This target was a 3D domain-containing protein from Bacillaceae, possibly one domain of a longer chain. Its sequence was: MAKAKEEEKAREIAKAKEEEKAREIAKAKEEERAKEVSKNNIESAKRELTVVATAYTADPSENGTYGGRVLTAMGHDLTANPNMRIIAVDPKVIPLGSKVWVEGYGEAIAGDTGSAIKGNRIDVLMGSKSKAMNWGRQTVKVKIL

The site was a shallow mix of strands and loops. Val52, Thr54, Ala55 and Tyr56 lay on one strand, Arg121 to Asp123 on another, and the loops around Pro60 to Thr72, Asp112 to Lys118 and Gly136 to Arg137 surrounded them. It offered acidic, basic, aromatic and small nonpolar groups close together. The binder was an antibody Fv with a heavy and a light chain, each numbered sequentially from its first residue.

The starting heavy and light chains were: VH: EVKLLESGPGLVAPSESLSITCTISGFSITNREFSWIRQPPGKGLEWLGVIDKFDEKYFNSLFKSRLSITRDNSKSQVFLEMDSLQTDDTAMYYCAKQIHTRGLGYWGQGTSVTVSS VL: EIVMTQSPKFMSTSIGDRVNITCKATQNIDNYVTWYQQKPGQSPQALIFLASRRYTGVPARFTGSGSGTDFTLTINNVKSEDLADYFCLQDKDYPSTFGSGTKLEIK

Co-folded model of the target and the binder:
């Protein structure tokens, strides 16, 4: 009687230790996978440019008397989404559709073009004329993600 | 609300210079792009040049040696200068604002320049 | 310098007809083409940008197509108010260049 109870208790303790160890191993594997995903993202962001950046808006005063919808080169509706995180690029330098990070602006889509936006130049969309004027003209880093 | 208005001399003698002022209202011209275009009587449009939003200038190669484009942001004005005019420089001269990727979306009414003895 | 060859130079048509105006570029300009209408005595006005997109307020009977080097402006169901000169403009690379123009007359 007493020996059987001690053996059962020992088996229960050993089982609990095995389950704890399995949970620790599973946690370590998840942490390793997260680190690998982060490392891959860092490598994909290795491409970096220094550009001169100005700003633009979807405001009618900047975009014509047509009273209408301002669309990007890729077809985004800026009239409906004036605060969208979008930049104009030279597609030969930054492919249209690229996800980027722009210093001082944040993550954005390279979804637009402009006649003066050639080489290492970009134009960042701002929600208002005052925000665009405050941006001014800056030299910033861009990371292609 | 946005208006472009060209102002020029009207009549110019051959071999003399042309100066045209484009005055912009309803819009700040700082870091914005403006082009000059002309149209001889009964003929097509000739693109002359641009001052871009980075203040760089580009000119039609046929006129490059005779053209200058400048601006004064505080006065909201863009200037075209052309040297050594001849009678075939007689035309309507337009300024126009580039609208990002949408082309020349705002045009002035034009100013007529006649080059005659 | 990119040359834009526009045709036809002159076209006479009837109300209700379909009209095609073409521009050919000497090199690839992707879709950096804008089409302009100039009515008698007026400054040019933009109709189509990025080869195929209408400016707001432009009637749906105006359509643009093409990419690369060959571009077409189509006017469906021509109306009397479409009497104008029409021009293409490339602005892929400076210097920008206009097509030579098309004079459209309505019978």
């Amino acid at each position: 009687m007493a020996k059987a109870k001690e053996e059962e208790k020992a088996r229960e303790i050993a089982k609990a230790k095995e389950e704890e160890k399995a949970r620790e191993i599973a946690k370590a594997k998840e942490e390793e996978r997260a680190k690998e995903v982060s490392k891959n993202n860092i490598e994909s962001a290795k491409r970096e440019l220094t550009v001169v950046a100005t700003a633009y808006t979807a405001d009618p005063s900047e975009n014509g008397t047509y009273g209408g919808r301002v669309l990007t080169a890729m077809g985004h509706d800026l009239t409906a989404n004036p605060n969208m995180r979008i930049i104009a690029v030279d597609p030969k330098v930054i492919p249209l559709g690229s996800k980027v990070w722009v210093e001082g602006y944040g993550e954005a889509i390279a979804g637009d073009t402009g006649s003066a936006i050639k080489g290492n130049r970009i134009d960042v969309l701002m929600g208002s004329k005052s925000k665009a004027m405050n941006w001014g003209r800056q030299t910033v880093k861009v990371k292609i993600l | 609300e946005v208006k472009l208005l060209e102002s020029g001399p009207g009549l110019v003698a051959p071999s003399e210079s042309l100066s045209i002022t484009c005055t912009i209202s309803g819009f700040s011209i700082t870091n914005r792009e403006f082009s000059w275009i002309r149209q001889p009587p009964g003929k097509g449009l000739e693109w002359l040049g641009v001052i871009d939003k980075f203040d760089e200038k580009y000119f039609n190669s046929l006129f490059k040696s005779r053209l200058s484009i400048t601006r004064d942001n505080s006065k909201s004005q863009v200037f075209l200068e052309m040297d050594s005019l001849q009678t075939d420089d007689t035309a309507m001269y337009y300024c126009a604002k580039q609208i990002h990727t949408r082309g020349l979306g705002y045009w002035g009414q034009g100013t007529s320049v006649t080059v005659s003895s | 310098e990119i040359v834009m060859t526009q045709s036809p130079k002159f076209m006479s048509t009837s109300i209700g007809d379909r009209v095609n105006i073409t521009c050919k570029a000497t090199q690839n300009i992707d879709n950096y083409v804008t089409w302009y209408q100039q009515k008698p005595g007026q400054s040019p006005q933009a109709l189509i940008f990025l080869a195929s997109r209408r400016y707001t307020g432009v009637p749906a009977r105006f359509t643009g197509s093409g990419s690369g080097t060959d571009f077409t402006l189509t006017i469906n169901n021509v109306k009397s108010e479409d009497l104008a000169d029409y021009f293409c403009l490339q602005d892929k690379d400076y210097p920008s260049t206009f097509g030579s123009g098309t004079k459209l007359e309505i019978k």

Every structure and every verdict on binding given here was computed from modelled interfaces, not measured. Whether any of these antibodies really binds is unknown.

The first candidate carried the mutation Phe27 to Leu in heavy CDR1. Predicted affinity was essentially unchanged, so the running best remained the starting design. Phe27 had packed against target Ser61 and Glu62, while Leu27 kept only the Glu62 contact. Both side chains are nonpolar, which may be why the exchange was tolerated at this edge of the site.

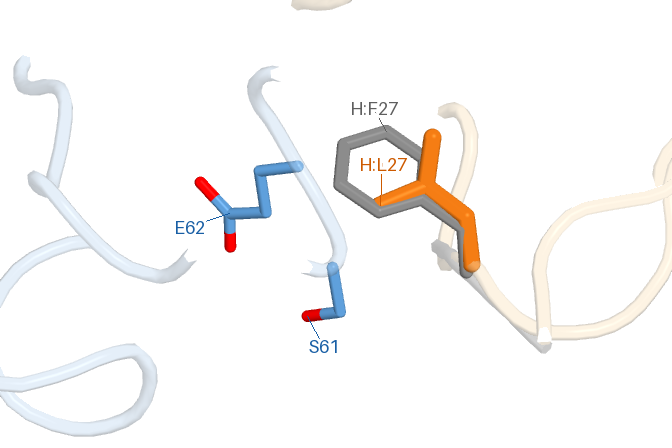
Heavy Phe27 (gray) to Leu (orange), with target Ser61 and Glu62 in blue. Throughout, dashed lines are the polar contacts of just the one model drawn; the text counts only contacts that most of the models share.

The next candidate changed heavy Glu33, also in CDR1, to His. It was predicted to bind about as well as the running best, which was kept. Glu33 had hydrogen-bonded to target Ser115; His33 packed on Ala116 instead. One modest contact probably stood in for another, although heavy Lys53 also lost its packing on Ala116.

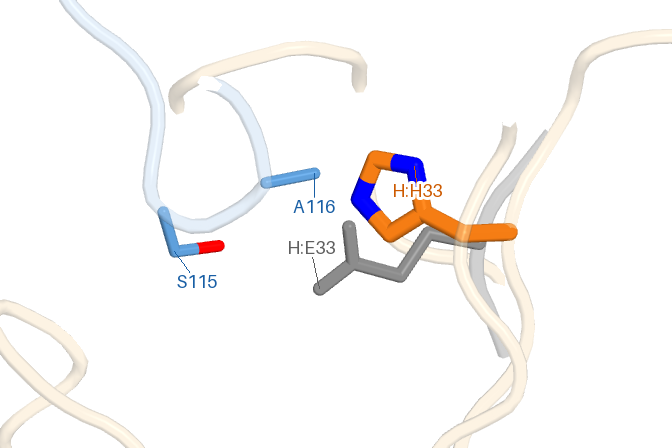
Heavy Glu33 to His, shown with target Ser115 and Ala116.

In heavy CDR2, a candidate tested the mutation Phe54 to Leu. This was predicted to impair binding, and it was not carried forward. Phe54 had packed across target Val52, Thr54, Ala116, Ile117 and Arg121, a broad patch for one side chain. The model did not place Leu54 with confidence, so its contacts could not be compared. A likely reason for the loss is that leucine is smaller and lacks the aromatic ring.

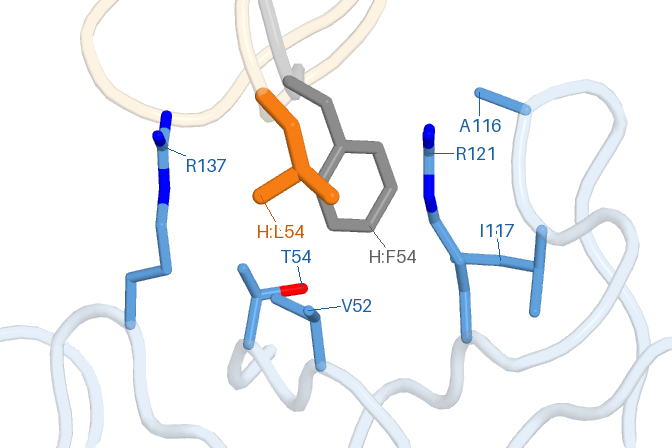
Heavy Phe54 to Leu, with target Val52, Thr54, Ala116, Ile117, Arg121 and Arg137.

Another candidate replaced Ile99 with Leu in heavy CDR3. Predicted affinity increased, and this design became the running best. Ile99 had packed on target Asn63 alone, whereas Leu99 reached both Glu62 and Asn63. The two residues are equally greasy and equal in size, so the gain probably came from the different branching of the side chain. Nearby, the side chain of heavy Lys97 gained a hydrogen bond to the backbone of Ser61.

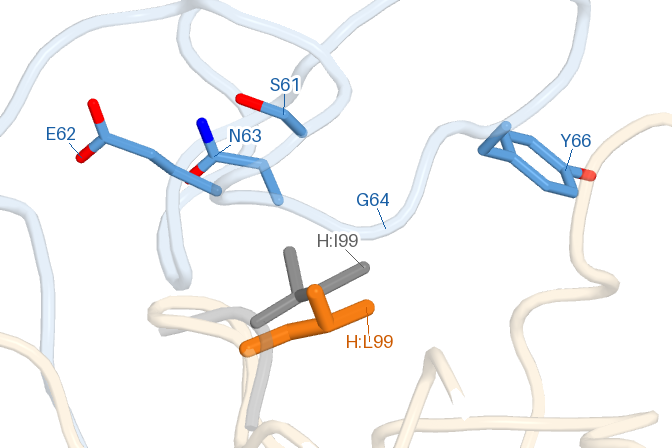
Heavy Ile99 to Leu, with target Ser61, Glu62, Asn63, Gly64 and Tyr66.

Position 54 of the heavy chain was then revisited with the mutation Phe54 to Lys. Predicted affinity fell sharply, and the running best stood. Phe54 still covered the Val52, Thr54, Ala116, Ile117 and Arg121 patch; Lys54 could not be placed confidently. Lysine would bring a positive charge close to target Arg121 in place of a nonpolar ring, a plausible source of the penalty.

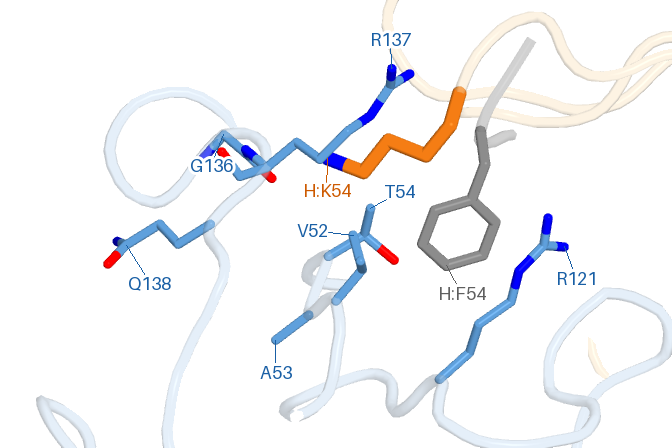
Heavy Phe54 to Lys, laid onto the earlier design's modelled position, with target Val52, Ala53, Thr54, Arg121, Gly136, Arg137 and Gln138.

Tyr106, near the end of heavy CDR3, was changed to His in a further candidate. The mutation was expected neither to help nor to hurt, and the running best was retained. The Tyr106 side chain had hydrogen-bonded to the backbone of target Pro60 and packed on Ser61, while His106 made only a slight contact with Ser61. Those contacts apparently contributed little to the predicted affinity.

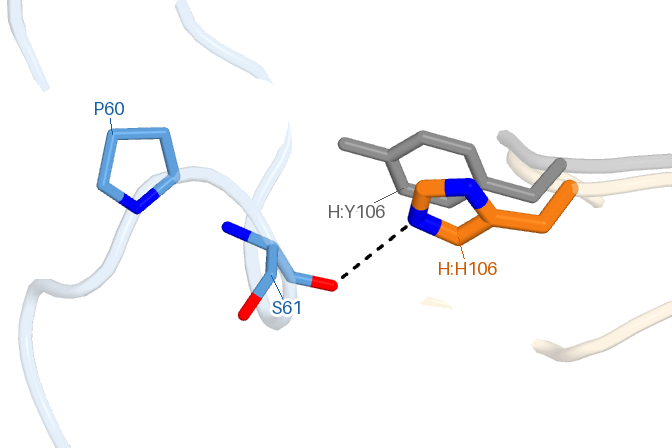
Heavy Tyr106 to His beside target Pro60 and Ser61.

A candidate with Thr30 to Ser in heavy CDR1 followed. Its predicted affinity matched that of the running best, which did not change. Neither residue held a consistent contact with the target in this comparison, and removing one methyl group from a small polar side chain is a mild change.

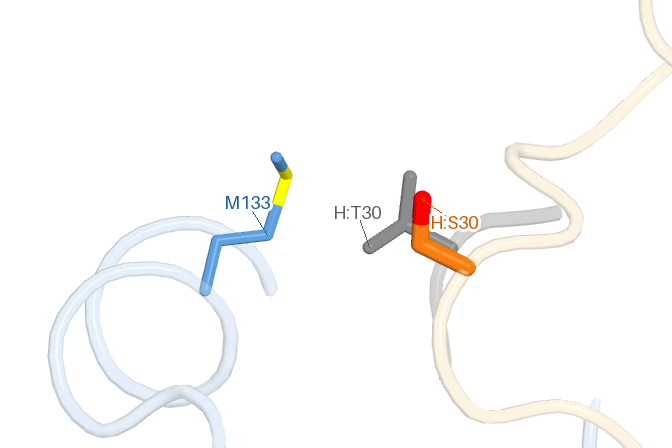
Heavy Thr30 to Ser, with target Met133.

In heavy CDR3, His100 was mutated to Arg. The change was expected to enhance affinity, and the new design was carried forward as the running best. His100 had packed on target Tyr56 and Asp123 and hydrogen-bonded to Asp112, Asp123 and the backbone of Thr113. Arg100 kept the Tyr56 and Thr113 contacts, formed a salt bridge with Asp112 and added a hydrogen bond to Asn63. A full positive charge facing acidic residues probably accounted for much of the gain.

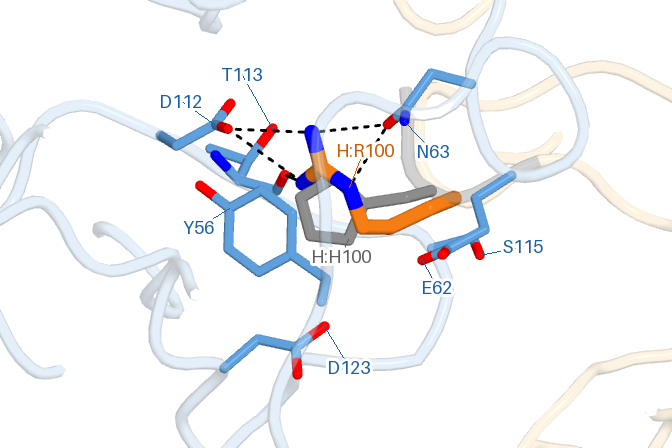
Heavy His100 to Arg, with target Tyr56, Glu62, Asn63, Asp112, Thr113, Ser115 and Asp123.

The same position was tested again with Arg100 to Leu. Predicted affinity was far lower, and Arg100 was kept. Leu100 packed on target Tyr56 and Gly114 but lost the salt bridge with Asp112 and the hydrogen bonds to Asn63 and the Thr113 backbone. An uncharged, nonpolar side chain could not replace those polar interactions, which is the likeliest explanation.

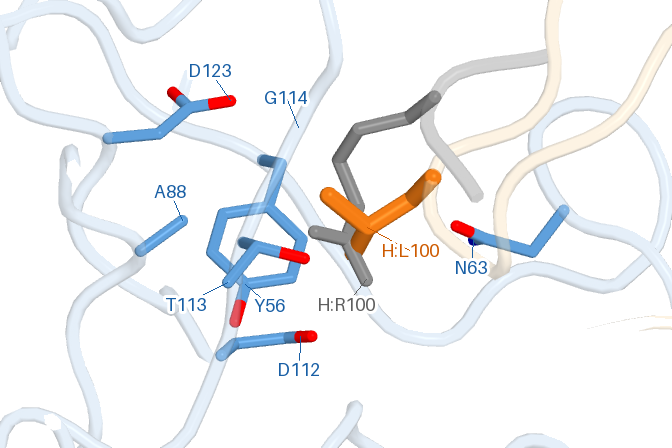
Heavy Arg100 to Leu, with target Tyr56, Asn63, Ala88, Asp112, Thr113, Gly114 and Asp123.

Next came Arg32 to Gln in heavy CDR1. It was predicted to improve binding, and it entered the running best. The result was surprising on its face, because Arg32 had formed a salt bridge with target Glu62 and Gln32 hardly met that residue. Elsewhere, heavy Asp52 gained packing on Ala116, the Lys53 side chain gained a hydrogen bond to the Ala55 backbone, and Arg100 gained packing on Asn63. These shifts may have compensated, but the contacts do not settle the cause.

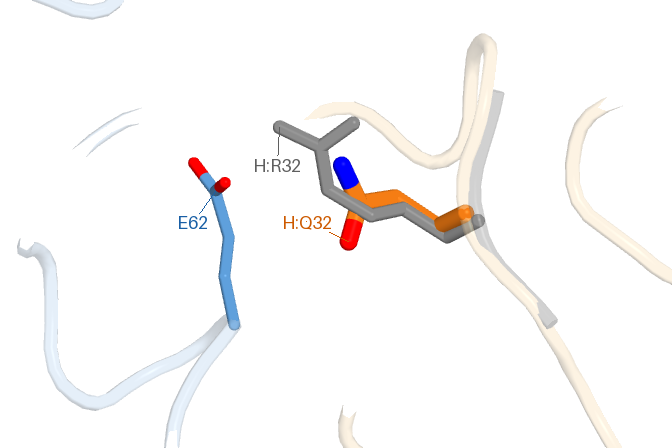
Heavy Arg32 to Gln, with target Glu62.

A candidate with Thr101 to Asn in heavy CDR3 was then compared. The mutation was predicted to impair binding severely and was dropped. Thr101 had packed on target Asn63 and hydrogen-bonded through its side chain to the Gly64 backbone. Asn101 turned to Asp112 and Thr113 instead, and neighboring Leu99, Arg100 and Arg102 each lost a contact. Both residues are polar, so asparagine's different size and shape may have disturbed the loop.

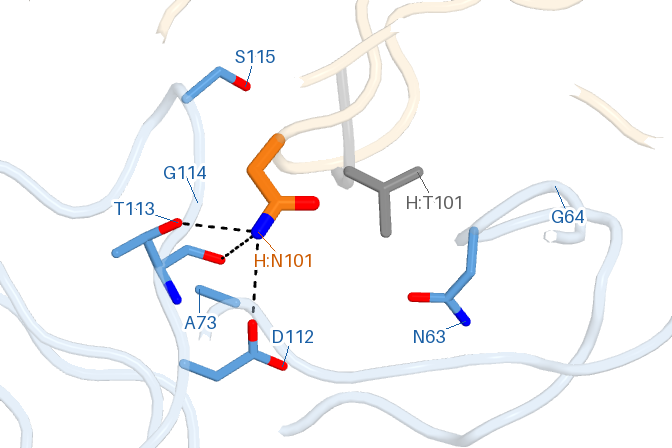
Heavy Thr101 to Asn, with target Asn63, Gly64, Ala73, Asp112, Thr113, Gly114 and Ser115.

Heavy Glu33 was also tried as Thr. Predicted affinity decreased, and Glu33 stayed in the running best. The hydrogen bond to target Ser115 disappeared, and Thr33 only grazed Ala116. The smaller side chain probably reached the target less well than glutamate, or than the histidine tested earlier.

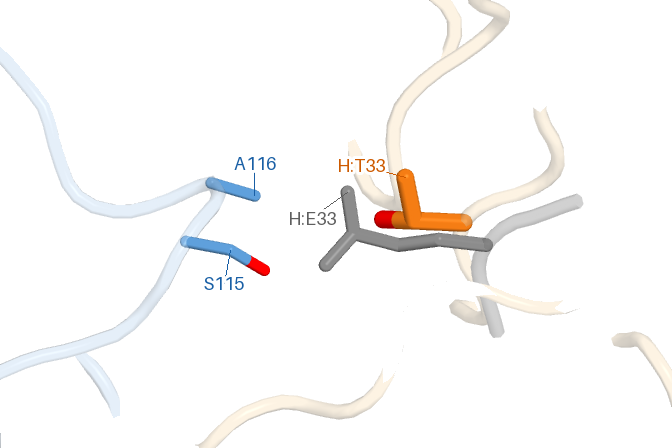
Heavy Glu33 to Thr, with target Ser115 and Ala116.

On the light chain, Arg53 in CDR2 was changed to Thr. This was expected to reduce affinity greatly, and the running best was unchanged. Arg53 had packed on target Tyr66, and Thr53 held no consistent contact. Losing a long side chain beside an aromatic residue is a reasonable explanation, though heavy Leu99, Thr101 and Arg102 also lost contacts.

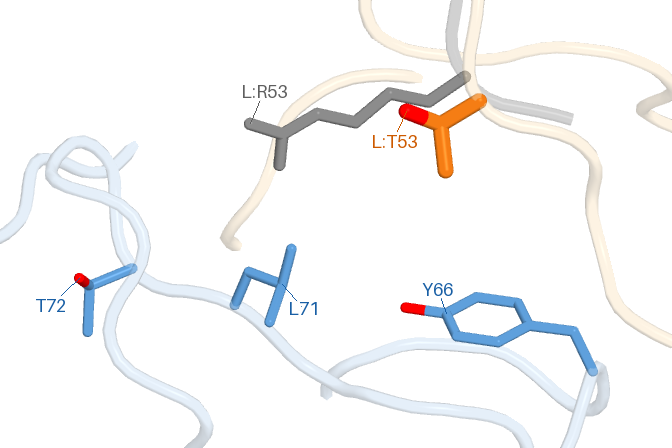
Light Arg53 to Thr, with target Tyr66, Leu71 and Thr72.

Another light-chain candidate carried Lys92 to Tyr in CDR3. It, too, was predicted to bind much more weakly, so Lys92 was retained. The residue's backbone hydrogen bond to target Lys118 survived, and Tyr92 even packed on the target's own Lys92. The local contacts therefore do not explain the drop. Heavy Asp55 lost its salt bridge with Arg137, which may have contributed.

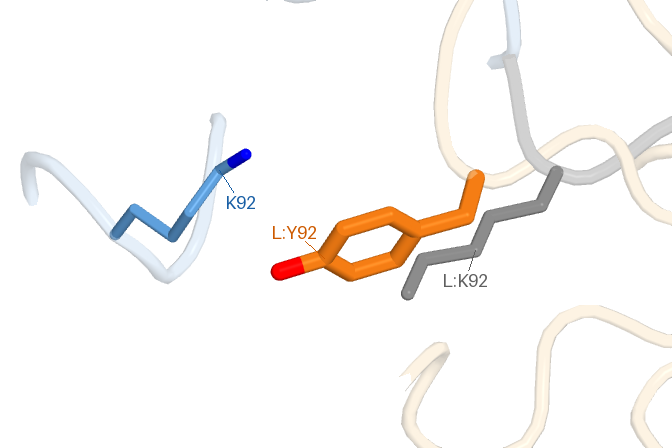
Light Lys92 to Tyr, with the target's own Lys92.

The mutation Phe54 to Met returned to heavy CDR2. Predicted affinity dropped markedly, and Phe54 was kept. Met54 still packed on target Val52, Thr54, Arg121 and Arg137 but lost Ala116 and Ile117, and the heavy Lys53 side chain lost its hydrogen bond to Thr54. Methionine is nonpolar but not aromatic, so the ring itself seems to have mattered.

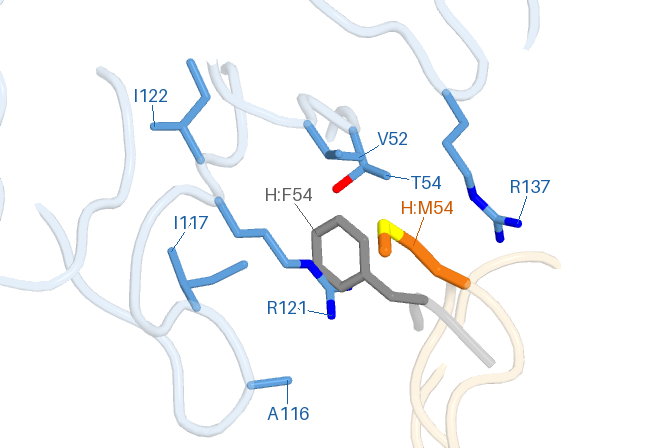
Heavy Phe54 to Met, with target Val52, Thr54, Ala116, Ile117, Arg121, Ile122 and Arg137.

The overall best design was therefore the one combining heavy Ile99 to Leu, His100 to Arg and Arg32 to Gln. Its predicted affinity was far higher than that of the starting design.

The final heavy and light chains were: VH: EVKLLESGPGLVAPSESLSITCTISGFSITNQEFSWIRQPPGKGLEWLGVIDKFDEKYFNSLFKSRLSITRDNSKSQVFLEMDSLQTDDTAMYYCAKQLRTRGLGYWGQGTSVTVSS VL: EIVMTQSPKFMSTSIGDRVNITCKATQNIDNYVTWYQQKPGQSPQALIFLASRRYTGVPARFTGSGSGTDFTLTINNVKSEDLADYFCLQDKDYPSTFGSGTKLEIK

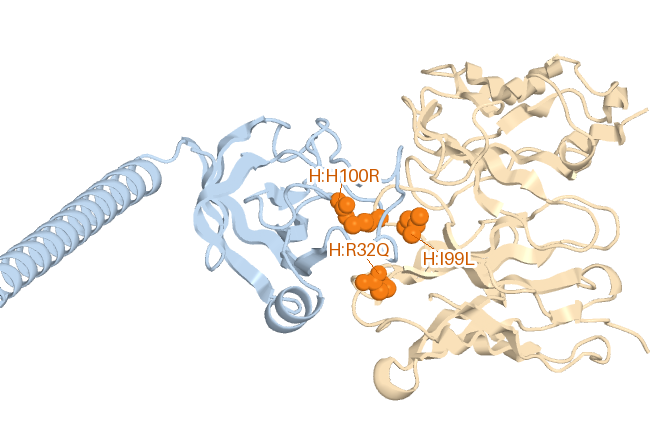
The complete modelled complex, with the target in pale blue, the binder in pale orange and the side chains that differ from the start as orange spheres.

Overall, the predictions favored a binder that filled the Val52, Thr54, Ala116 and Ile117 patch with an aromatic ring at heavy 54; leucine, methionine and lysine all fell short there. They favored arginine at heavy 100, facing Asp112, over histidine and especially over leucine. At heavy 99, leucine was preferred to isoleucine against Glu62 and Asn63. Threonine at heavy 101 and arginine at light 53, beside Tyr66, were best left alone, as was lysine at light 92, for reasons that remain unclear. Heavy 33 accepted glutamate or histidine but not the smaller threonine. Heavy 27, 30 and 106 tolerated the single changes tried. The gain from glutamine at heavy 32 cautions that a visible salt bridge, here with Glu62, need not raise predicted affinity. The changes to avoid were those that removed the aromatic ring at heavy 54 or the positive charge at heavy 100.